Researcher: Two sequences to begin with. The target is a toxin from Hyphomicrobiales, possibly one domain of a longer protein: MALRLTRQAEQDLDDIYVDSAGQFGLRQAAHYGDSLDACLNLLATHPFMARERTELTGSVRVHAHGSHLVVYEIERGDVVVLRVLHQRCDWEGMI
The binder is an antibody Fv, heavy and light variable domains, and it starts as: VH: QVQLKQSGPGLVQPSQSLSITCTVSGFTRTGPSAHWVRQSPGKGLEWLGVIWSDGDTDYNTPFTSRLSINKDNSKSQVFFKMNSLQSNDTAIYYCARGKGFSAKALAYWGQGTLVTVSA VL: DILLTQSPVILSVSPGERVSFSCRASQSILVRLHWYQQRTNGSPRLLIKYAAILASGIPSRFSGSGSGTDFTLSINSVESEDIADYYCQQHNGTSATFGAGTKLELK

This is the structural model for those sequences.
């Protein structure tokens, strides 16, 4: 299965690096970024590890990693990451 | 391990179009995405545009009317086309991409394609 | 448009000296600033991402600092292989620009 990120998901990841650097310093931001990259690769190999959320728009899947939620769908065998959002924001309104 | 290989013509006549293909090889789980950057003695490094892994594009403002970037995910290829070349478009053209899912720090670069637009 | 101004244009140093490269942005880019090395006849090589994070495979003599508008790349002991041009690059959501570069040469 291939992994694809939407333009917005790529922007979400960039913002996470920058916000983490501001709050915790660049060393911690780099470590968190590496762990998040590893999480995305894990989802590509185990796309069904998060249940389908039929109660949400588009029947997306949501996987928690650290302080963030990876919102994705499976499209024709590919994992499509739609958003990577902070778990304490109003993330359901943003998908 | 990841490599970007560029192909395309080196000599172009004025007002003609430039086409360069960037082929991504090595292990990658994402579909091909690429930034395009050129380098000339007069203007140094100039970012031209990007195609994202979802197929959306963004072009640098001066090039929006004559630049087209496309891709073929099944072949891991990105296609750069620029129309209406003039002598000041003579440059080395690069494709480049990020490492992992951070797409904006350009960790991988093609070998460059020298494009000469005859005067 | 965000402009990047690199200074000086040329740095001339002896091997073993510490050297610093300056990049200034026309408005705040937080830490969205990357540094590249380009040797003669080579493609650019990523050195530093997000102002201060060392890219994979880059020697520890390279370091970066700064945020907002003022950024510095440093080499704490210059080696002959470091002779190259150095560029900063910013990204602002959808677009990117590069500085004009600083040439590092040996005396």
């Amino acid at each position: 299965m291939a992994l694809r990120l939407t333009r917005q998901a790529e922007q979400d990841l960039d913002d996470i690096y920058v916000d983490s650097a501001g709050q915790f310093g660049l060393r911690q931001a780099a470590h968190y970024g590496d762990s998040l990259d590893a999480c995305l690769n894990l989802l590509a190999t185990h796309p069904f590890m998060a249940r389908e959320r039929t109660e949400l728009t588009g029947s997306v899947r949501v996987h928690a990693h650290g302080s963030h939620l990876v919102v994705y769908e499976i499209e024709r065998g590919d994992v499509v990451v739609l958003r990577v959002l902070h778990q304490r924001c109003d993330w359901e309104g943003m998908i | 391990q990841v490599q970007l290989k560029q192909s395309g013509p080196g000599l172009v006549q004025p007002s003609q179009s430039l086409s360069i293909t960037c082929t991504v090889s090595g292990f990658t789980r994402t579909g091909p995405s690429a930034h395009w950057v050129r380098q000339s003695p007069g203007k140094g490094l100039e970012w031209l545009g990007v195609i994202w892994s979802d197929g959306d594009t963004d072009y640098n403002t001066p090039f929006t009317s004559r630049l087209s970037i496309n891709k073929d995910n099944s072949k891991s290829q990105v296609f750069f086309k620029m129309n209406s070349l003039q002598s000041n478009d003579t440059a080395i053209y690069y494709c480049a991409r990020g490492k992992g899912f951070s797409a904006k720090a350009l960790a991988y670069w093609g070998q460059g394609t020298l494009v000469t637009v005859s005067a | 448009d965000i402009l990047l101004t690199q200074s000086p244009v040329i740095l001339s140093v002896s091997p073993g000296e510490r050297v610093s490269f300056s990049c200034r942005a026309s408005q705040s880019i937080l830490v969205r600033l990357h540094w590249y090395q380009q040797r003669t006849n080579g493609s650019p090589r990523l050195l530093i991402k997000y102002a201060a994070i060392l890219a994979s495979g880059i020697p520890s003599r390279f370091s970066g600092s700064g945020s907002g508008t003022d950024f510095t790349l440093s080499i704490n002991s210059v080696e002959s292989e470091d002779i190259a041009d150095y560029y900063c690059q910013q990204h602002n959501g959808t677009s990117a620009t590069f500085g004009a570069g600083t040439k590092l040469e040996l005396k």
Residues are numbered sequentially along each chain. Where does it sit?

Modeller: In the predicted complex, the heavy chain covers the toxin's first strand, L3 to L5, and the start of the next helix. H:D56 and H:D58 form salt bridges with toxin R7, H:F101 lies against L3, L5, D37, L40 and N41, and H:K104 hydrogen-bonds to Q11. The light chain sits further along that helix: L:R32 pairs with toxin D14 and D15, L:Y50 hydrogen-bonds to D14 and rests on Y17 and V18, and L:I53 reaches L26 and A30. Every structure here, and every gain, loss or tie, is a computed estimate, not a measurement.

Researcher: Start in CDR-L1, with L30E. What does a charge do there?

Modeller: It is predicted to be neutral, so the starting design remains the running best. L:L30 touches toxin V18, and the glutamate still does. Nearby, L:I53 trades L26 for Y17. Perhaps this spot gains little from a greasy side chain, since a charged one of moderate length keeps the same neighbour.

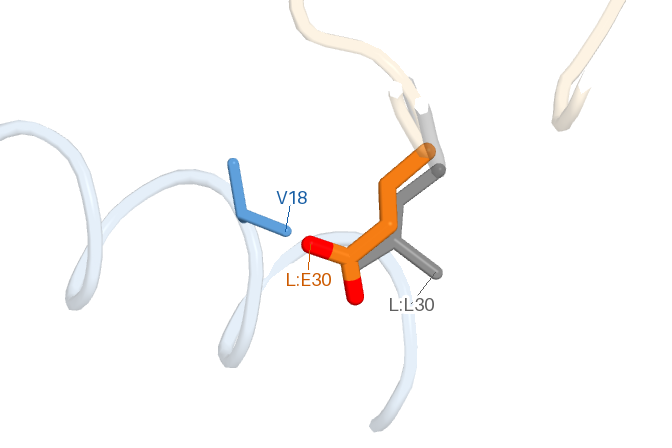
Close-up of L:L30E, with the old side chain in gray, the new one in orange and toxin V18 in blue. The close-ups each come from a single predicted structure, whose polar contacts are dashed; a bond that most other predictions lack is treated as absent in the text.

Researcher: Next, CDR-L3. G93 has no side chain and only grazes toxin Q11. What about L:G93S?

Modeller: Also predicted to be neutral, and not carried forward. The serine makes fuller contact with Q11, but H:F101 shifts in the same model, gaining Y17 and G33 while giving up L3, L5 and L40. A small polar gain may simply be offset by that reshuffling.

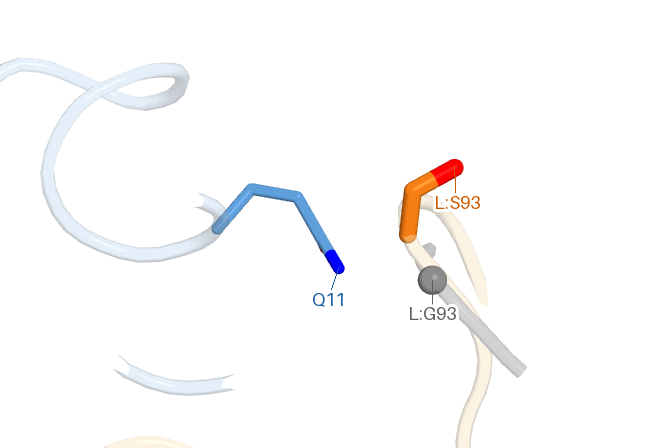
Close-up of L:G93S beside toxin Q11.

Researcher: Back to CDR-L1, and the arginine facing two acids. What happens with L:R32V?

Modeller: It is predicted to impair binding badly, and the running best stands. L:R32 forms salt bridges with toxin D14 and D15 and also lies along V18. With valine, the model finds no placement it can trust, so there are no new contacts to read. The likely reason is charge: valine cannot answer two aspartates.

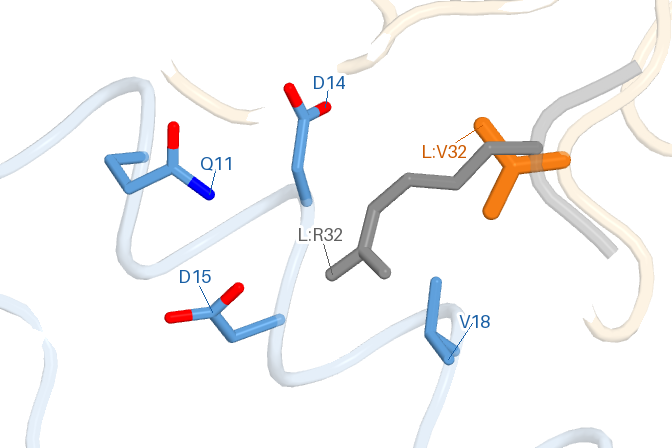
Close-up of L:R32V, with toxin Q11, D14, D15 and V18.

Researcher: Now L:Y50 in CDR-L2, which hydrogen-bonds to D14 and covers Y17 and V18. Try L:Y50N, which stays polar.

Modeller: This edit is expected to hurt binding severely, so Y50 stays. The asparagine has no dependable modelled position. It could still hydrogen-bond in principle, but it lacks the broad aromatic ring that covers Y17 and V18, and that is probably what is missed.

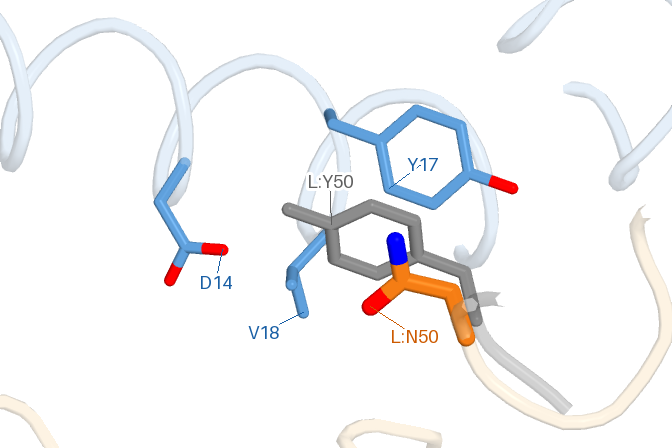
Close-up of L:Y50N, with toxin D14, Y17 and V18.

Researcher: And L:Y50T, which keeps a hydroxyl?

Modeller: Strongly deleterious, by prediction, and set aside. Again the interface around the new residue can't be placed with confidence. Threonine's hydroxyl sits on a much shorter side chain with no ring, so a hydroxyl alone does not seem to be enough.

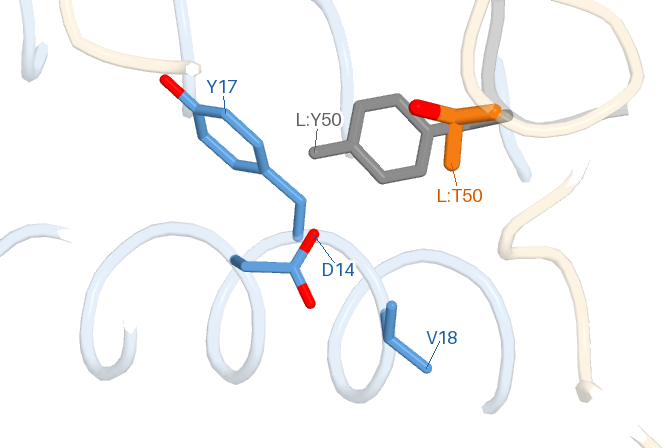
Close-up of L:Y50T, with toxin D14, Y17 and V18.

Researcher: Then a greasy replacement, paired with a trim next door: L:Y50I with L:I53V.

Modeller: The pair is predicted to impair binding by a large margin, and neither edit is kept. Isoleucine can't make the tyrosine's hydrogen bond to D14, and valine is slightly smaller than the isoleucine that touches L26 and A30. Neither new residue has a reliable pose. The loss of Y50 fits the pattern so far, but the share owed to I53V can't be separated.

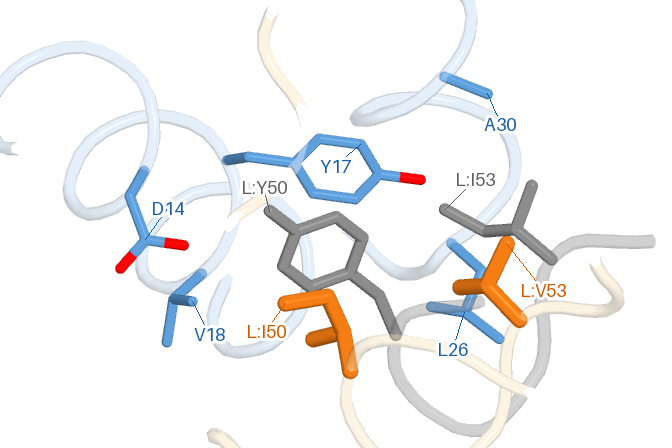
Close-up of L:Y50I and L:I53V, with toxin D14, Y17, V18, L26 and A30.

Researcher: Now one edit on each chain, both to larger side chains: H:S53M in CDR-H2 and L:I53F in CDR-L2.

Modeller: Together they are expected to hurt binding badly, and the running best is unchanged. H:S53 uses its side chain to hydrogen-bond to the backbone of toxin L5, which methionine cannot do; L:I53 rests on L26 and A30. The variant's own contacts are too uncertain to interpret. Extra bulk could be the trouble at either site, but this variant doesn't say which.

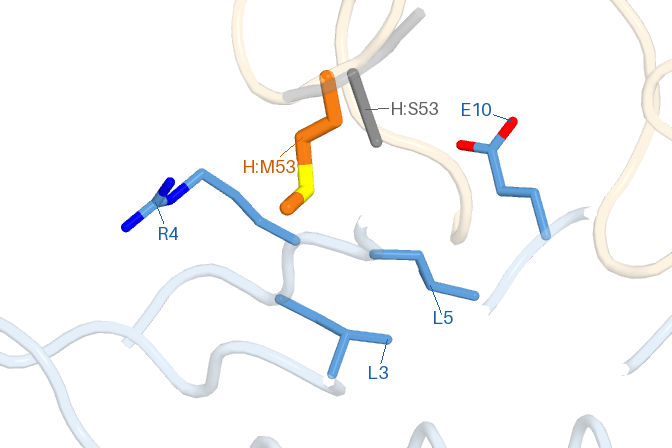
Close-up of H:S53M, with the variant laid onto the earlier design's pose and toxin L3, R4, L5 and E10 drawn.

Researcher: Another pair: H:D54P in CDR-H2 with L:Y50A.

Modeller: Predicted to be strongly deleterious, so both original residues remain. H:D54 touches toxin T6 and hydrogen-bonds through its side chain to the backbone of R7, something proline's side chain can't do. Alanine removes nearly all of Y50's side chain. No trustworthy arrangement emerges for either. Y50 has already proved sensitive, so the cost of D54P remains unknown.

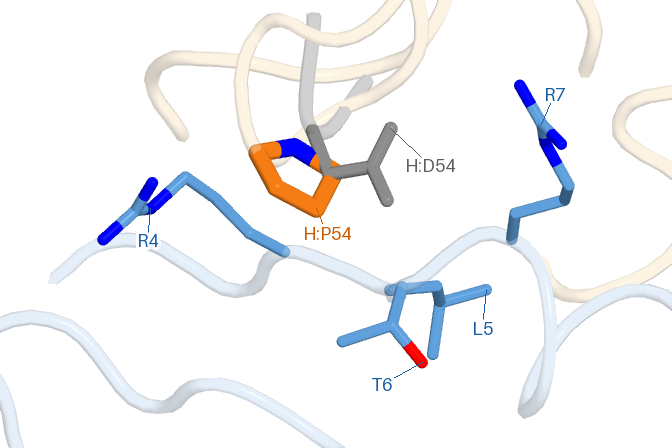
Close-up of H:D54P, with toxin R4, L5, T6 and R7.

Researcher: H:W52, also in CDR-H2, leans on toxin E10, and R7 is close by. What about H:W52D?

Modeller: The prediction is neutral, and the tryptophan stays in the running best. The aspartate gains a salt bridge with R7 but sits near E10, which carries the same charge. H:R29 also picks up a hydrogen bond to N41. Attraction to one residue and repulsion from the other may roughly cancel.

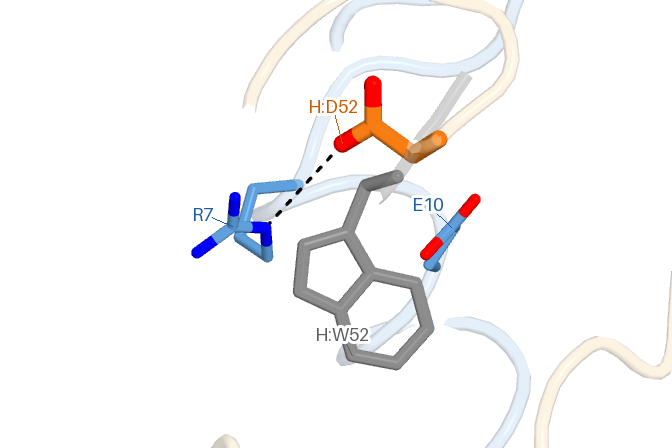
Close-up of H:W52D, with toxin R7 and E10.

Researcher: Return to H:S53, this time alone and to something smaller: H:S53A.

Modeller: It is predicted to improve binding, and becomes the running best. The serine's hydrogen bond to the L5 backbone goes, and the alanine rests against R4 instead. Elsewhere H:S33 gains a hydrogen bond to E10 and H:F101 gains Y17, while F101 leaves L3 and L5, H:D54 leaves T6, and H:K71 ends up near R4, like charge facing like. That is a mixed balance, so the contacts don't fully explain the gain. One possibility is that a small nonpolar residue suits this spot because it has no polar group to satisfy.

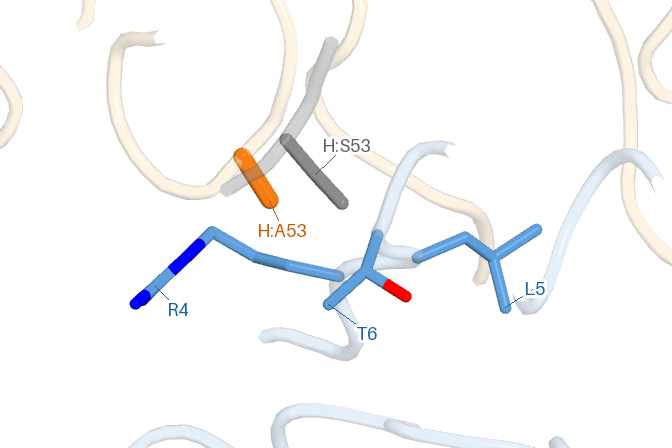
Close-up of H:S53A, with the old binder laid onto the new pose and toxin R4, L5 and T6 drawn.

Researcher: With A53 in place, move to CDR-H3, where A103 lies against toxin E10. Does H:A103V fit?

Modeller: Binding is predicted to suffer greatly, so A103 is retained. Valine is only a little larger, yet the model no longer settles on a believable interface. A plausible reading is that space is tight here and the extra bulk isn't tolerated.

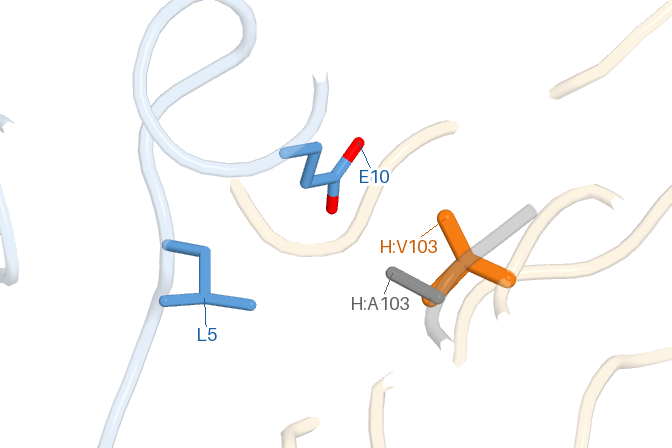
Close-up of H:A103V, with toxin L5 and E10.

Researcher: Two small additions next, one per chain: H:G31A in CDR-H1 and L:V31I in CDR-L1.

Modeller: The pair is predicted to be beneficial, and both edits join S53A in the running best. H:G31 only skims toxin L3, R4 and L5; as alanine, the residue forms a backbone-to-backbone hydrogen bond with L3. L:V31 touches V18, and so does the slightly larger isoleucine. Alanine is less flexible than glycine, which might help hold that backbone in place, but the two edits arrive together and neither can claim the gain.

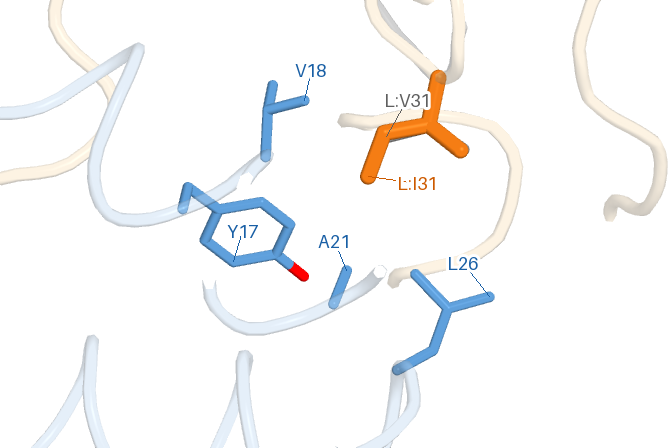
Close-up of L:V31I, with toxin Y17, V18, A21 and L26.

Researcher: H:K104 in CDR-H3 now touches E10 and D14 and hydrogen-bonds to Q11. What about H:K104R?

Modeller: Neutral, according to the prediction, so the lysine stays. The arginine makes only light contact with R7, E10 and Q11, and the hydrogen bond is gone. The positive charge is preserved near an acidic stretch, which may be why the weaker contacts cost so little.

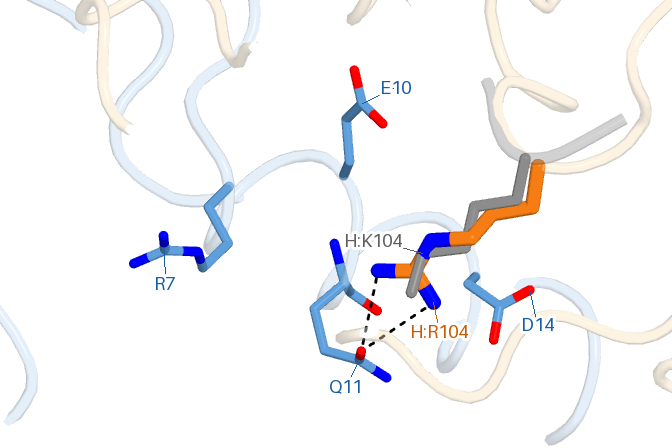
Close-up of H:K104R, with toxin R7, E10, Q11 and D14.

Researcher: One more replacement for the CDR-L2 tyrosine: L:Y50P.

Modeller: It is predicted to impair binding clearly, though less drastically than the earlier Y50 edits, and it is dropped. Proline still touches Y17 but loses the hydrogen bond to D14 and the contact with V18. Across the interface, H:D56 loses its salt bridge with R7, A103 leaves E10 and K104 leaves D14, while H:D54 regains T6 and the R7 backbone. Proline has neither a ring like tyrosine's nor a group to bond with D14, which probably accounts for much of the loss.

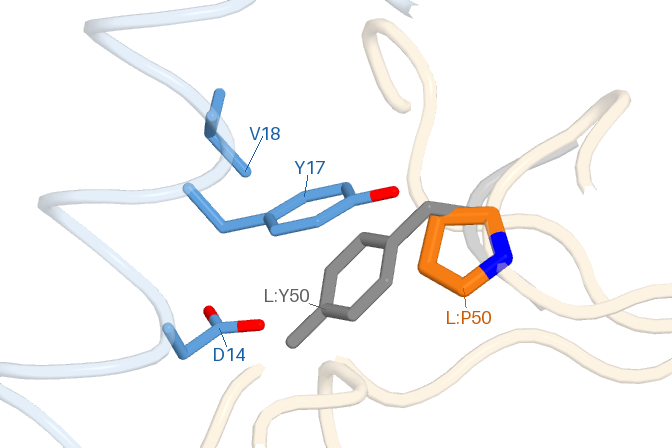
Close-up of L:Y50P, with toxin D14, Y17 and V18.

Researcher: And its neighbour L:I53, which touches Y17, L26 and A30? Consider L:I53L.

Modeller: This edit is expected to help, and it replaces the running best. Leucine keeps Y17 and A30 but gives up L26. The backbone of H:A53 gains a hydrogen bond to R4, while F101 drops L13 and L36. Leucine is the same size and just as greasy, only branched differently, so it may simply settle better here; the contact changes alone don't show why.

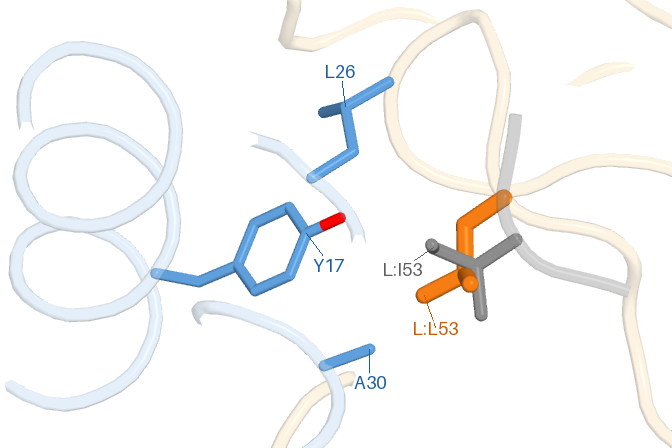
Close-up of L:I53L, with toxin Y17, L26 and A30.

Researcher: So which design comes out on top?

Modeller: This last one, carrying H:G31A, H:S53A, L:V31I and L:I53L. It is predicted to bind far better than the starting antibody, with a confidently modelled interface. Whether it truly binds is unknown. The full sequence is: VH: QVQLKQSGPGLVQPSQSLSITCTVSGFTRTAPSAHWVRQSPGKGLEWLGVIWADGDTDYNTPFTSRLSINKDNSKSQVFFKMNSLQSNDTAIYYCARGKGFSAKALAYWGQGTLVTVSA VL: DILLTQSPVILSVSPGERVSFSCRASQSILIRLHWYQQRTNGSPRLLIKYAALLASGIPSRFSGSGSGTDFTLSINSVESEDIADYYCQQHNGTSATFGAGTKLELK

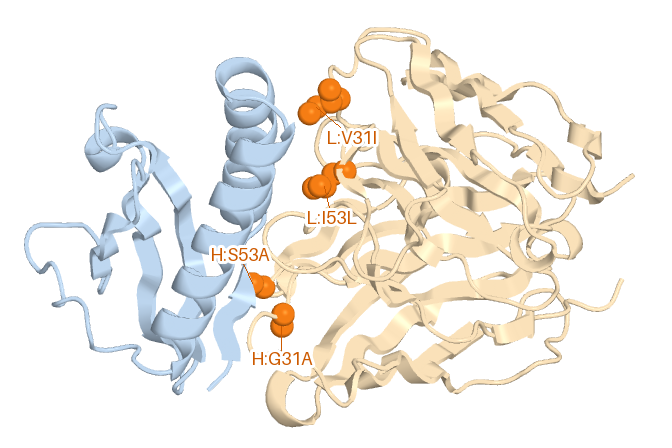
The whole final complex, with the toxin in pale blue, the binder in pale orange and the side chains that differ from the start as orange spheres.

Researcher: What does this target want from a binder?

Modeller: The predictions favor matching its charges first. Toxin D14 and D15 call for a positive side chain, supplied by L:R32, and valine there is heavily penalised. Toxin R7 is met by H:D56 and H:D58, which no variant changes, so their importance is inferred from their salt bridges alone. At H:104, lysine and arginine score alike, so a positive charge looks suitable, though no uncharged residue is tried.

L:50 wants tyrosine, a ring with a polar tip, beside D14, Y17 and V18. Asparagine, threonine and proline all lose on their own; isoleucine and alanine lose too, but in company with other edits. Next door, L:53 suits a medium-sized greasy residue, with leucine ahead of isoleucine. Valine and phenylalanine appear only in losing pairs, so the case against them is weaker.

On the heavy chain, small is the safer choice near the strand and E10. Alanine beats serine at H:53, while methionine fails there alongside another edit. At H:103, alanine should stay, since even valine is costly. Alanine at H:31 and isoleucine at L:31 look favorable, but only as a pair.

Some positions are forgiving: L:30 and L:93 accept the changes tried, and H:52 accepts aspartate in place of tryptophan. The main things to avoid are removing the charge at L:32, replacing the tyrosine at L:50 and adding bulk at H:103.